Interviewer: This site on an MmcQ/YjbR family DNA-binding protein mixes aromatic rings and prolines with glutamates on a mostly helical surface. How does a nanobody cover the greasy parts while accommodating charges that prefer water?

The target is: MTNQRESILRYAAENFGTTPEYLWKSTPDAAVLRHRENDKWYGLLTNIPAEKLGLPSGRTVHILNVKCSPLETGSLLQKAGIFPAYHMNKTHWVTVLLDGTMPEPELFWLLEESYSLSNGNQFS

The starting nanobody is: QLQLVESGGGLVQAGGSMRLSCAASGSIDGHLMGWHRQAPGKQRELVAAIYGDSTFSDDSVKGRFTISRDNTKNTVYLQMNSLKVEDTAVYYCARLVGGKNAYRYWGQGTQVTVSS

The two are predicted to dock like this:
């Protein structure tokens, strides 16, 4: 079974042409997903202590940060596995726990929404 | 250019069932496909999505709506059971396409009206 981090990286490569960027030596597994045309971030895959999300301490959890519409943030935060953004602007980002609970099509839809929101001027 | 054509909508009594179809002019295999709906005065919302054999249904329709696909017919379906007046909306089929720019391909929509 492929873990959800690997599924997201594959989806982003195949559908958006993203090559993940590893910008920090102190967090070498933190992968930035950047929109190729305007260099804006649309995702951040990283690992954080569980307690940073208000979960019981003692373990590291895998997360994905994605952009979302401020109009949708409130309803998204009601879903299991979605948390206020860690390390990102809480008005425009949410944190998704990658523990297998969220179905892949929903994860990919959130990623697609983030990618679309990060796209300034679009050309067909 | 991909074309998506929805069909199967109409008037139905509450508690009834309906199946929507979305015929695509090209392959849907390997792509994220979804159904959205937009009720009057509301924003368009994702109702269900399918990628490969994995499916998702929004909590508002979970247990009542099921998305499926037939790759040989390039068709996506939405089976809607136990319909409620609140399900009244225009239903849109969509395909997201990766590459240099993420394009969403949308159909023109099909009206579903649920009467009490």
């Amino acid at each position: 079974m492929t873990n959800q981090r690997e599924s997201i990286l594959r989806y982003a490569a195949e559908n958006f042409g993203t090559t993940p960027e590893y910008l920090w030596k102190s967090t070498p597994d933190a992968a930035v997903l950047r929109h190729r045309e305007n260099d804006k971030w649309y995702g951040l895959l990283t690992n954080i202590p569980a307690e940073k999300l208000g979960l019981p301490s003692g373990r590291t959890v895998h997360i994905l940060n994605v952009k979302c519409s401020p109009l949708e943030t409130g309803s998204l935060l009601q879903k299991a596995g979605i948390f206020p953004a860690y390390h990102m602007n809480k008005t425009h980002w949410v944190t998704v726990l990658l523990d297998g609970t969220m179905p892949e099509p929903e994860l990919f839809w959130l990623l697609e929404e983030s990618y679309s929101l990060s796209n300034g001027n679009q050309f067909s | 250019q991909l074309q998506l054509v929805e069909s199967g909508g109409g008037l139905v009594q509450a508690g009834g069932s309906m199946r929507l179809s979305c015929a695509a002019s090209g392959s849907i295999d390997g792509h994220l496909m979804g159904w959205h709906r937009q009720a009057p005065g509301k924003q368009r919302e994702l109702v269900a999505a399918i990628y490969g054999d994995s499916t998702f249904s929004d909590d508002s329709v979970k247990g009542r709506f099921t998305i499926s696909r037939d790759n040989t017919k390039n068709t996506v379906y939405l089976q809607m059971n136990s319909l409620k007046v609140e399900d009244t909306a225009v239903y849109y089929c969509a395909r997201l396409v990766g590459g240099k720019n993420a394009y969403r391909y949308w159909g023109q929509g099909t009206q579903v009206t649920v009467s009490s």

Designer: The structures and the effect of each mutation are inferred by computation, not measured. Numbering runs sequentially along each chain, without an antibody scheme.

Interviewer: The binder's CDR2 loop rests Tyr51 against target Tyr11, Pro105 and Phe108, and Phe56 against target Pro103 and Glu106. Would you expect Y51W with F56R to help engagement?

Designer: No, it should hinder it badly, and no reliable pose emerges. A larger ring may not fit at 51, or arginine may replace a flat hydrophobic surface poorly. The starting design stays.

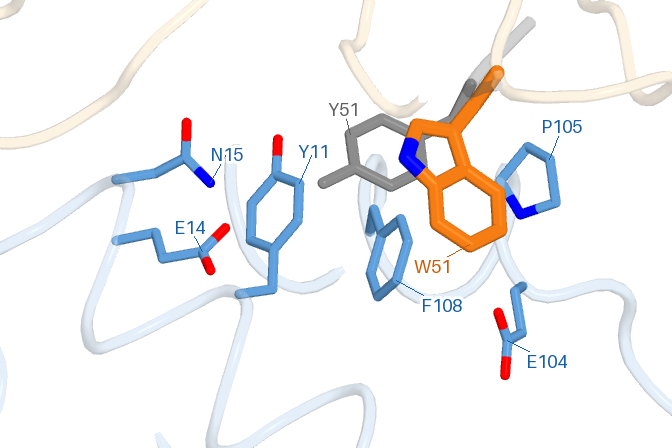
Y51W is shown near target Tyr11, Pro105 and Phe108, with the old side chain gray, the new one orange and target residues blue. Here and below, any dashes link polar atoms that lie close in one sampled model; a bond that most other predictions lack is treated as absent in the text.

Interviewer: Binder Ile50 only grazes target Pro105. Does I50V give the target a stronger partner?

Designer: Yes, a stronger one is predicted, and it becomes the best design so far. Valine grazes the same proline, while binder Ala102 loses its packing against target Tyr115. These contacts don't explain the gain.

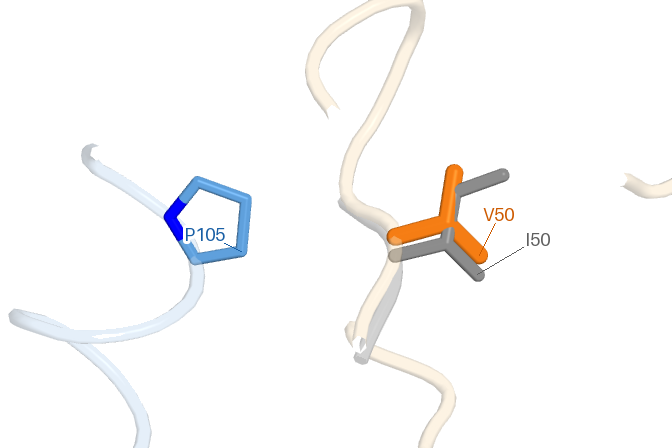
I50V is shown beside target Pro105.

Interviewer: Binder Ser54 lies against target Pro105, and Thr55 brushes target Pro103 and Pro105. Does a design with S54N and T55M bind more tightly?

Designer: No, far less tightly in the prediction, with no dependable pose. This stretch of CDR2 may lack room for one or both longer side chains.

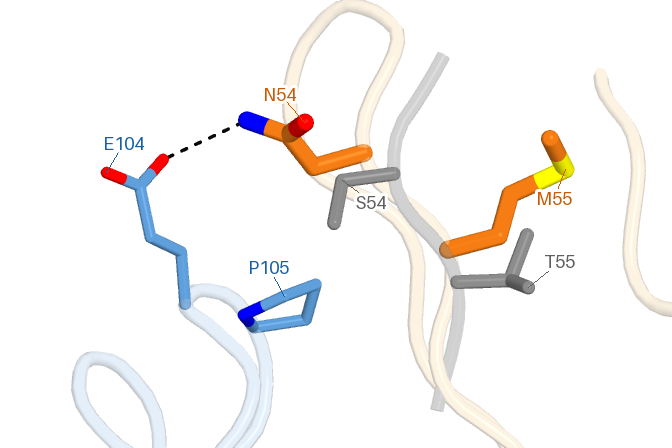
S54N and T55M are shown with target Glu104 and Pro105.

Interviewer: In CDR1, Leu32 contacts target Pro105, Phe108 and Trp109. In CDR3, Ala102 meets target Phe16 and makes a backbone hydrogen bond to target Asn121. Does L32I with A102S improve recognition?

Designer: No, predicted recognition worsens sharply, and the binder's placement is uncertain. Branching nearer the backbone could spoil the fit at 32, or a hydroxyl at 102 could suit its aromatic neighbor poorly.

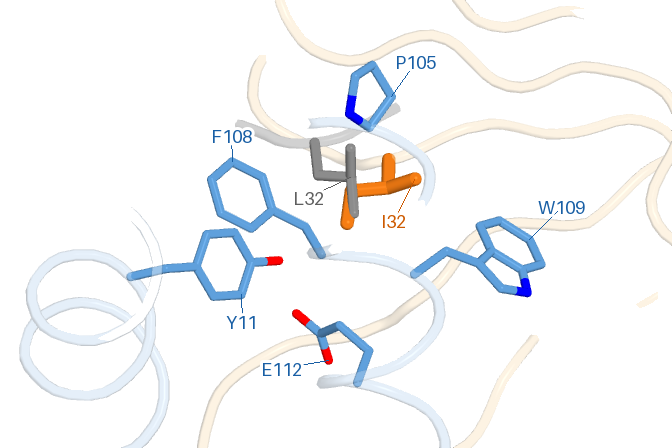
L32I is shown among target Pro105, Phe108 and Trp109.

Interviewer: Binder His31 has no steady contact, while Arg104 lies on target Trp109 and forms salt bridges with target Glu112 and Glu113. Should H31Y with R104L help engagement?

Designer: No, it should hinder it greatly, leaving no trustworthy pose. Losing the salt bridges may matter in this design, but the tyrosine could also be responsible.

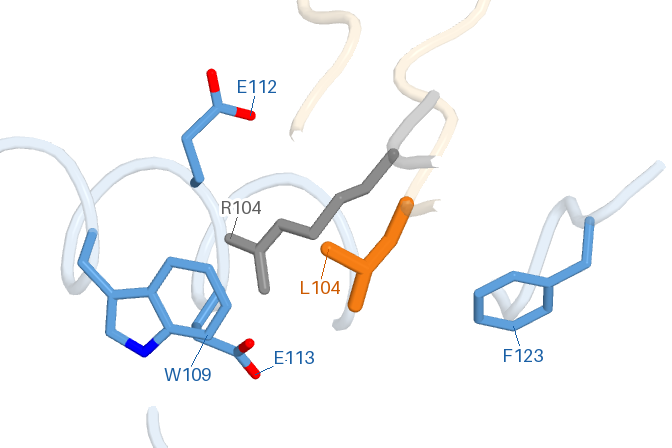
R104L is shown with target Trp109, Glu112 and Glu113.

Interviewer: Binder Phe56 covers target Pro103, Pro105 and Glu106, and Asp58 forms a salt bridge with target Lys79. Do F56L and D58T make a stronger partner?

Designer: No, a much weaker one is expected, without a settled pose. Giving up the ring, the charge pair or both probably loosens this edge of the interface.

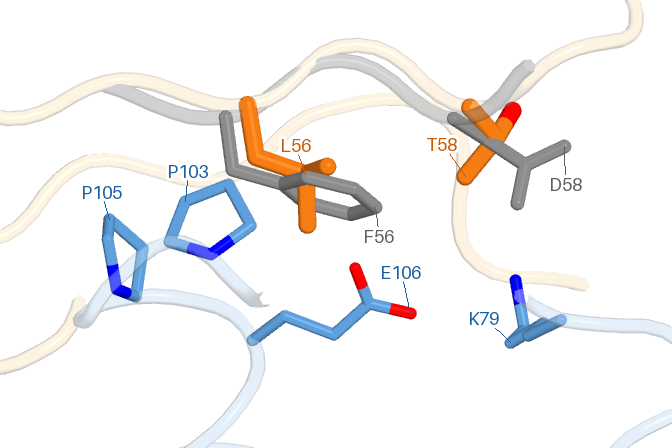
F56L and D58T are shown with target Lys79, Pro103, Pro105 and Glu106.

Interviewer: In CDR3, Leu96 touches target Asn15 and Glu112, while Val97 has no lasting contact. Does L96G with V97S tighten binding?

Designer: Yes, predicted binding is far tighter, and both mutations carry forward. Gly96 hardly reaches the target, but Ser97 meets target Phe16 and hydrogen-bonds to target Glu112, through its backbone too. Binder Leu32, Leu46 and Ala49 gain contacts with target Tyr11, Glu106 and Pro105, respectively. Removing bulk may let the binder settle closer while serine satisfies the carboxylate, though their contributions aren't separated here.

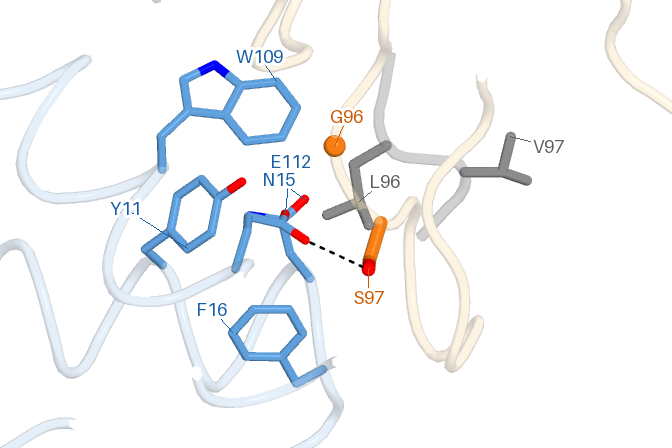
L96G and V97S are shown with target Asn15, Phe16 and Glu112.

Interviewer: Binder Phe56 still covers target Pro103, Pro105 and Glu106. Binder Asp58 pairs with target Lys79 but sits near the like charge of that Glu106. Does F56E with D58R improve recognition?

Designer: No, modelled recognition is far worse, and the pose changes. Glu56 touches both prolines and hydrogen-bonds to the backbone of target Glu104, while Arg58 finds no steady partner. The new bond probably cannot repay the lost ring and salt bridge.

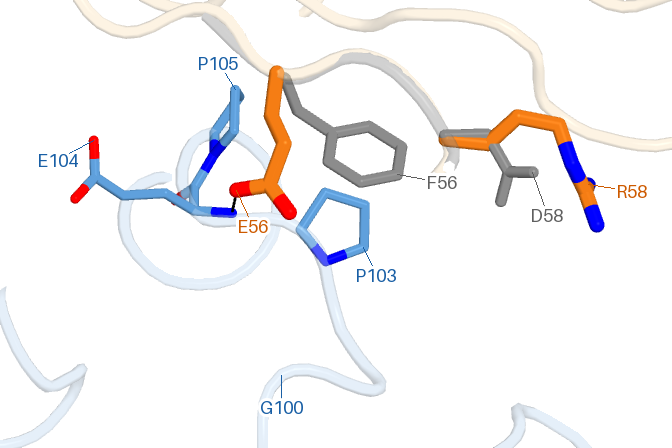
F56E and D58R are shown near target Pro103, Glu104 and Pro105, with the old binder laid onto the new pose.

Interviewer: Binder Tyr103 skims target Asn119. Binder Arg104 lies across target Trp109, Glu112 and Glu113, with a salt bridge to the last and a hydrogen bond to target Ser116. Would Y103K with R104L help engagement?

Designer: No, predicted engagement seems unaffected, so neither is kept. Lys103 has no steady contact, Leu104 rests on target Trp109, Glu112 and Ser116, and binder Ala102 gains target Phe16. Hydrophobic packing may offset the lost polar bonds.

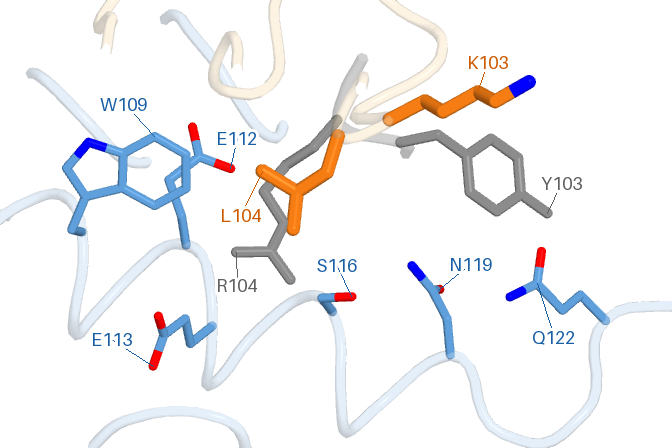
R104L and Y103K are shown with target Trp109, Glu113, Ser116 and Asn119.

Interviewer: Binder Ser97 touches target Phe16 and hydrogen-bonds to target Glu112. Does S97H make a stronger partner?

Designer: No, an equivalent one is predicted, so serine stays. Histidine keeps those interactions and reaches target Asn15 and Tyr115, while binder Gly99 bonds backbone to backbone with that Asn15. Satisfying the glutamate may matter more than extra surface.

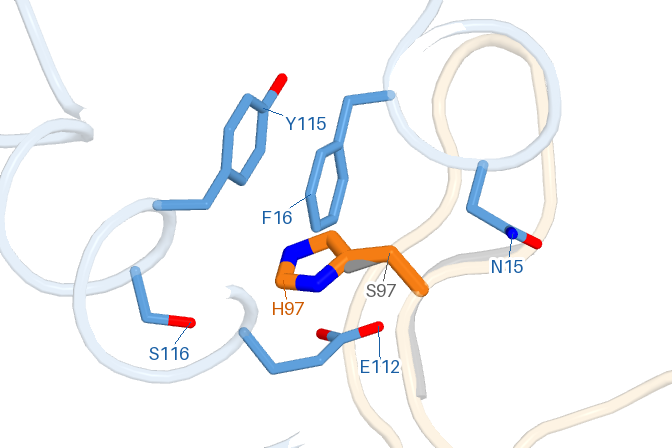
S97H is shown with target Asn15, Phe16, Glu112 and Tyr115.

Interviewer: Binder Leu32 nestles among target Tyr11, Pro105, Phe108 and Trp109, while Gly96 just brushes target Tyr11, Trp109 and Glu112. Does a design with L32Y and G96I bind more tightly?

Designer: No, much less tightly by prediction, with no credible pose. Both mutations add bulk beside the same aromatic residues, so crowding is a likely cause.

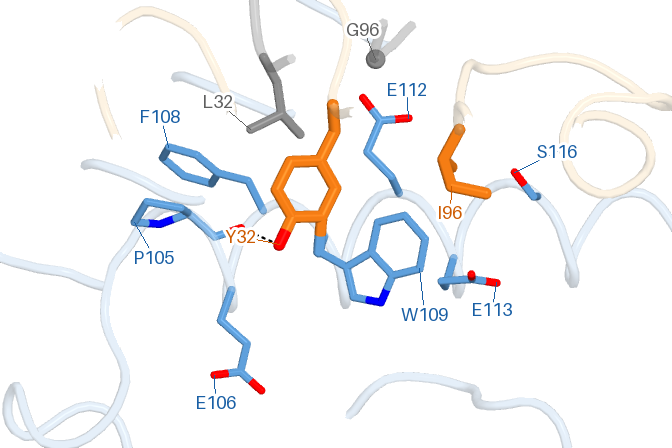
L32Y and G96I are shown with target Pro105, Phe108, Trp109 and Glu112.

Interviewer: Binder Ser97 holds target Phe16 and Glu112, and Ala102 grazes target Tyr115. Does S97Y with A102L improve recognition?

Designer: No, computed recognition worsens greatly. Tyr97 contacts target Phe16, Glu112, Tyr115 and Ser116, but keeps only the backbone hydrogen bond to the glutamate. Leu102 also meets target Phe16. Histidine at 97 keeps the side-chain bond and is tolerated, so that loss may matter, although the leucine could be at fault.

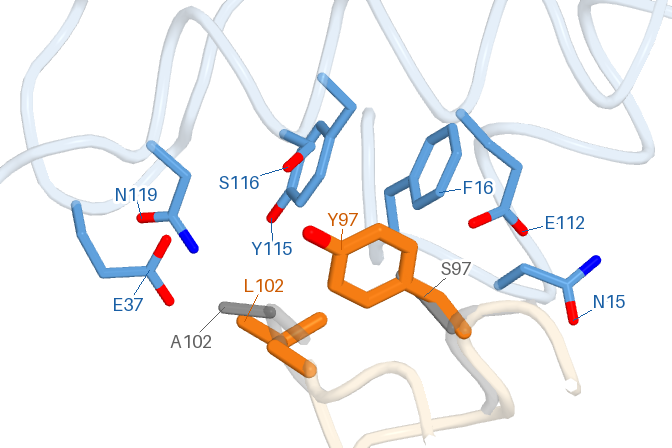
S97Y and A102L are shown with target Phe16, Glu112 and Tyr115.

Interviewer: Binder Tyr103 still skims target Asn119, and Arg104 spans target Trp109, Glu112 and Glu113, bonding to target Glu113 and Ser116. Would you expect Y103K with R104I to help?

Designer: Yes, it should help, and this becomes the best design so far. Ile104 covers the same tryptophan and glutamates, while Lys103 has no steady partner. Binder Met33 gains a backbone hydrogen bond to target Trp109, and binder Ser97 and Ala102 pick up target Asn15 and Phe16, respectively. Target Glu106 loses both its contact with binder Leu46 and its closeness to binder Asp58. Only position 104 differs from the Y103K, R104L design, which suggests that isoleucine's branching fits this helix better than leucine's.

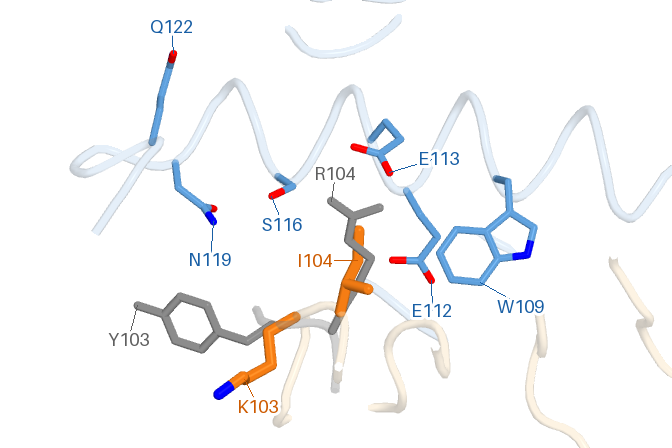
R104I and Y103K are shown with target Trp109, Glu112, Glu113 and Asn119.

Interviewer: Binder Gly96 lightly touches target Tyr11, Trp109 and Glu112. Does G96A make a stronger partner?

Designer: No, a far weaker one is predicted. Alanine presses on target Glu112, but binder Leu32 loses target Tyr11, and binder Ser97 loses target Asn15 and Phe16. New backbone hydrogen bonds, from binder Gly99 to target Asn15 and binder Ala102 to target Asn119, don't compensate. Even a methyl group may hold the surfaces apart, or the loop may need glycine's backbone freedom.

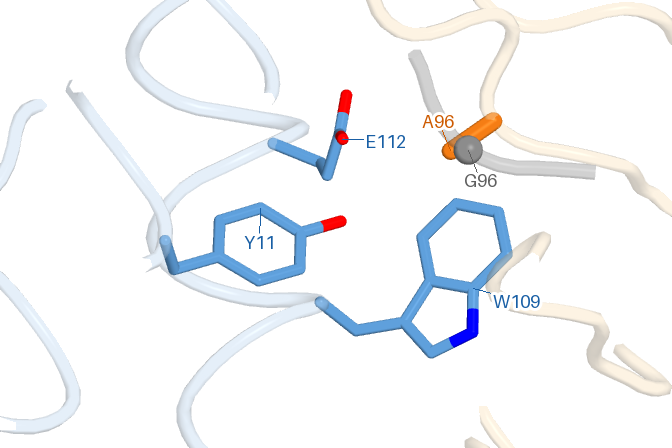
G96A is shown with target Tyr11, Trp109 and Glu112.

Interviewer: Binder Thr55 brushes target Pro103 and Pro105, and Asn101 brushes target Arg36. Does T55V with N101L tighten binding?

Designer: No, modelled binding is about as tight, and neither is kept. The same faint contacts remain, so these side chains probably contribute little.

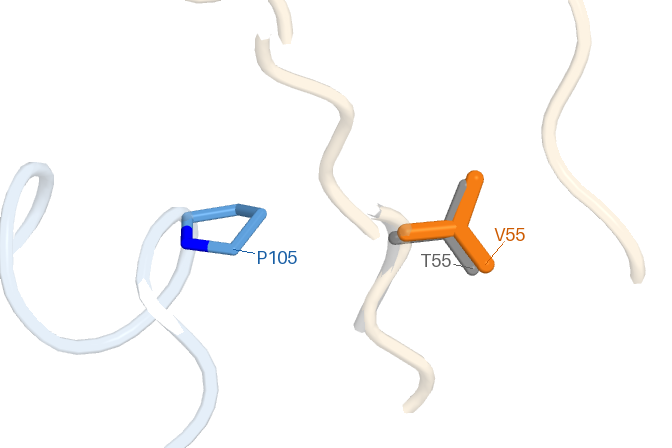
T55V is shown beside target Pro105.

Interviewer: Binder Ala49 sits against target Pro105, and Asp58 pairs with target Lys79. Does A49L with D58Q improve recognition?

Designer: No, predicted recognition worsens. Leu49 keeps the proline and reaches target Trp109, as does binder Trp106, but Gln58 has no steady contact. Binder Met33 loses its hydrogen bond, and binder Leu32 and Phe56 lose target Tyr11 and Pro105, respectively. Leucine may displace its neighbors, or the missing salt bridge may be the cost.

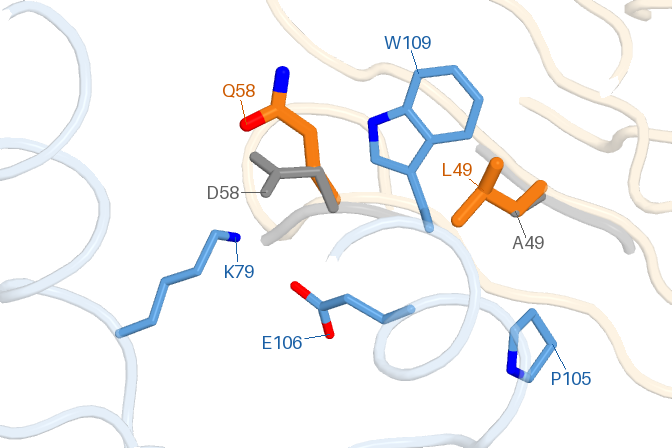
A49L and D58Q are shown with target Lys79, Pro105 and Trp109.

Interviewer: Binder Gly99 skirts target Glu14, Asn15 and Arg36. Should G99Y help engagement?

Designer: No, engagement looks unchanged in the prediction, so glycine stays. Tyrosine merely skirts the same residues, perhaps because its ring faces solvent.

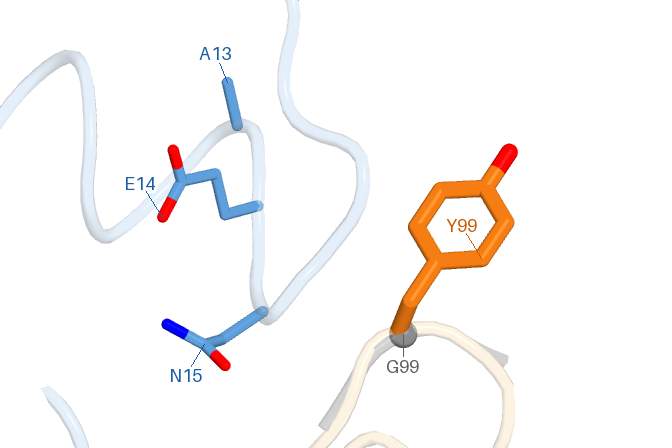
G99Y is shown with target Ala13, Glu14 and Asn15.

Interviewer: Binder Leu32 contacts target Tyr11, Pro105, Phe108 and Trp109, and Ile104 covers target Trp109, Glu112 and Glu113. Do L32G and I104R make a stronger partner?

Designer: No, a much weaker one is expected, in a shifted pose. Gly32 only grazes target Trp109. Arg104 regains its salt bridge to target Glu113, and the framework makes new hydrogen bonds, but binder Met33, Ala49 and Tyr51 lose contacts. Since earlier designs accommodate arginine, the gap left by leucine is the likelier main cause, though it isn't isolated.

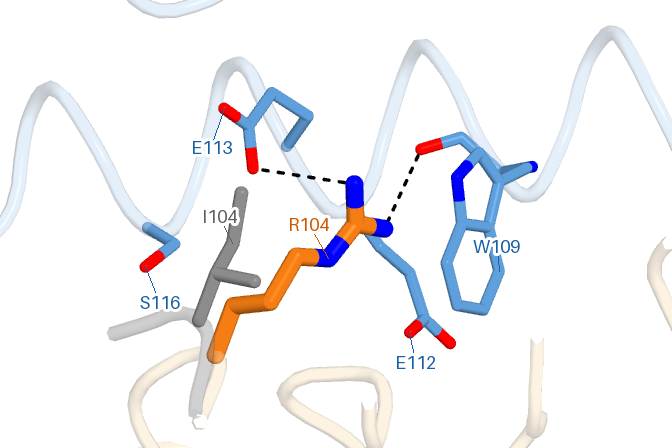
I104R is shown with target Trp109, Glu112, Glu113 and Ser116, with the old binder laid onto the new pose.

Interviewer: Which design comes out best overall?

Designer: The one carrying I50V, L96G, V97S, Y103K and R104I. It is predicted to engage far better than the start, with a confidently modelled interface.

Its sequence is: QLQLVESGGGLVQAGGSMRLSCAASGSIDGHLMGWHRQAPGKQRELVAAVYGDSTFSDDSVKGRFTISRDNTKNTVYLQMNSLKVEDTAVYYCARGSGGKNAKIYWGQGTQVTVSS

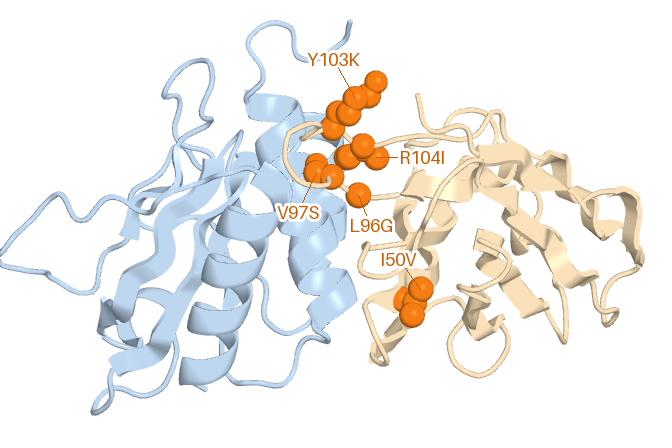
The final complex is shown with the target pale blue, the binder pale orange and side chains that differ from the start as orange spheres.

Interviewer: What does this target want from a binder?

Designer: The predictions favor a closely fitted hydrophobic cover for target Tyr11, Pro103, Pro105, Phe108 and Trp109. The binder supplies it with leucine at 32, aromatic Tyr51 and Phe56, and isoleucine at 104, supported by framework His36 and Leu46. They also favor valine at 50, glycine at 96, a side chain at 97 that hydrogen-bonds to target Glu112, and probably an aspartate at 58 facing target Lys79.

The mutations at binder 99 and 101 bring no predicted gain. The predictions argue against even a small side chain at 96 and, on evidence from paired mutations only, against replacing Leu32, Tyr51, Phe56 or Asp58, or enlarging 49, 54 or 102. A new contact seems worth little if it disturbs the fit around the target's aromatic residues.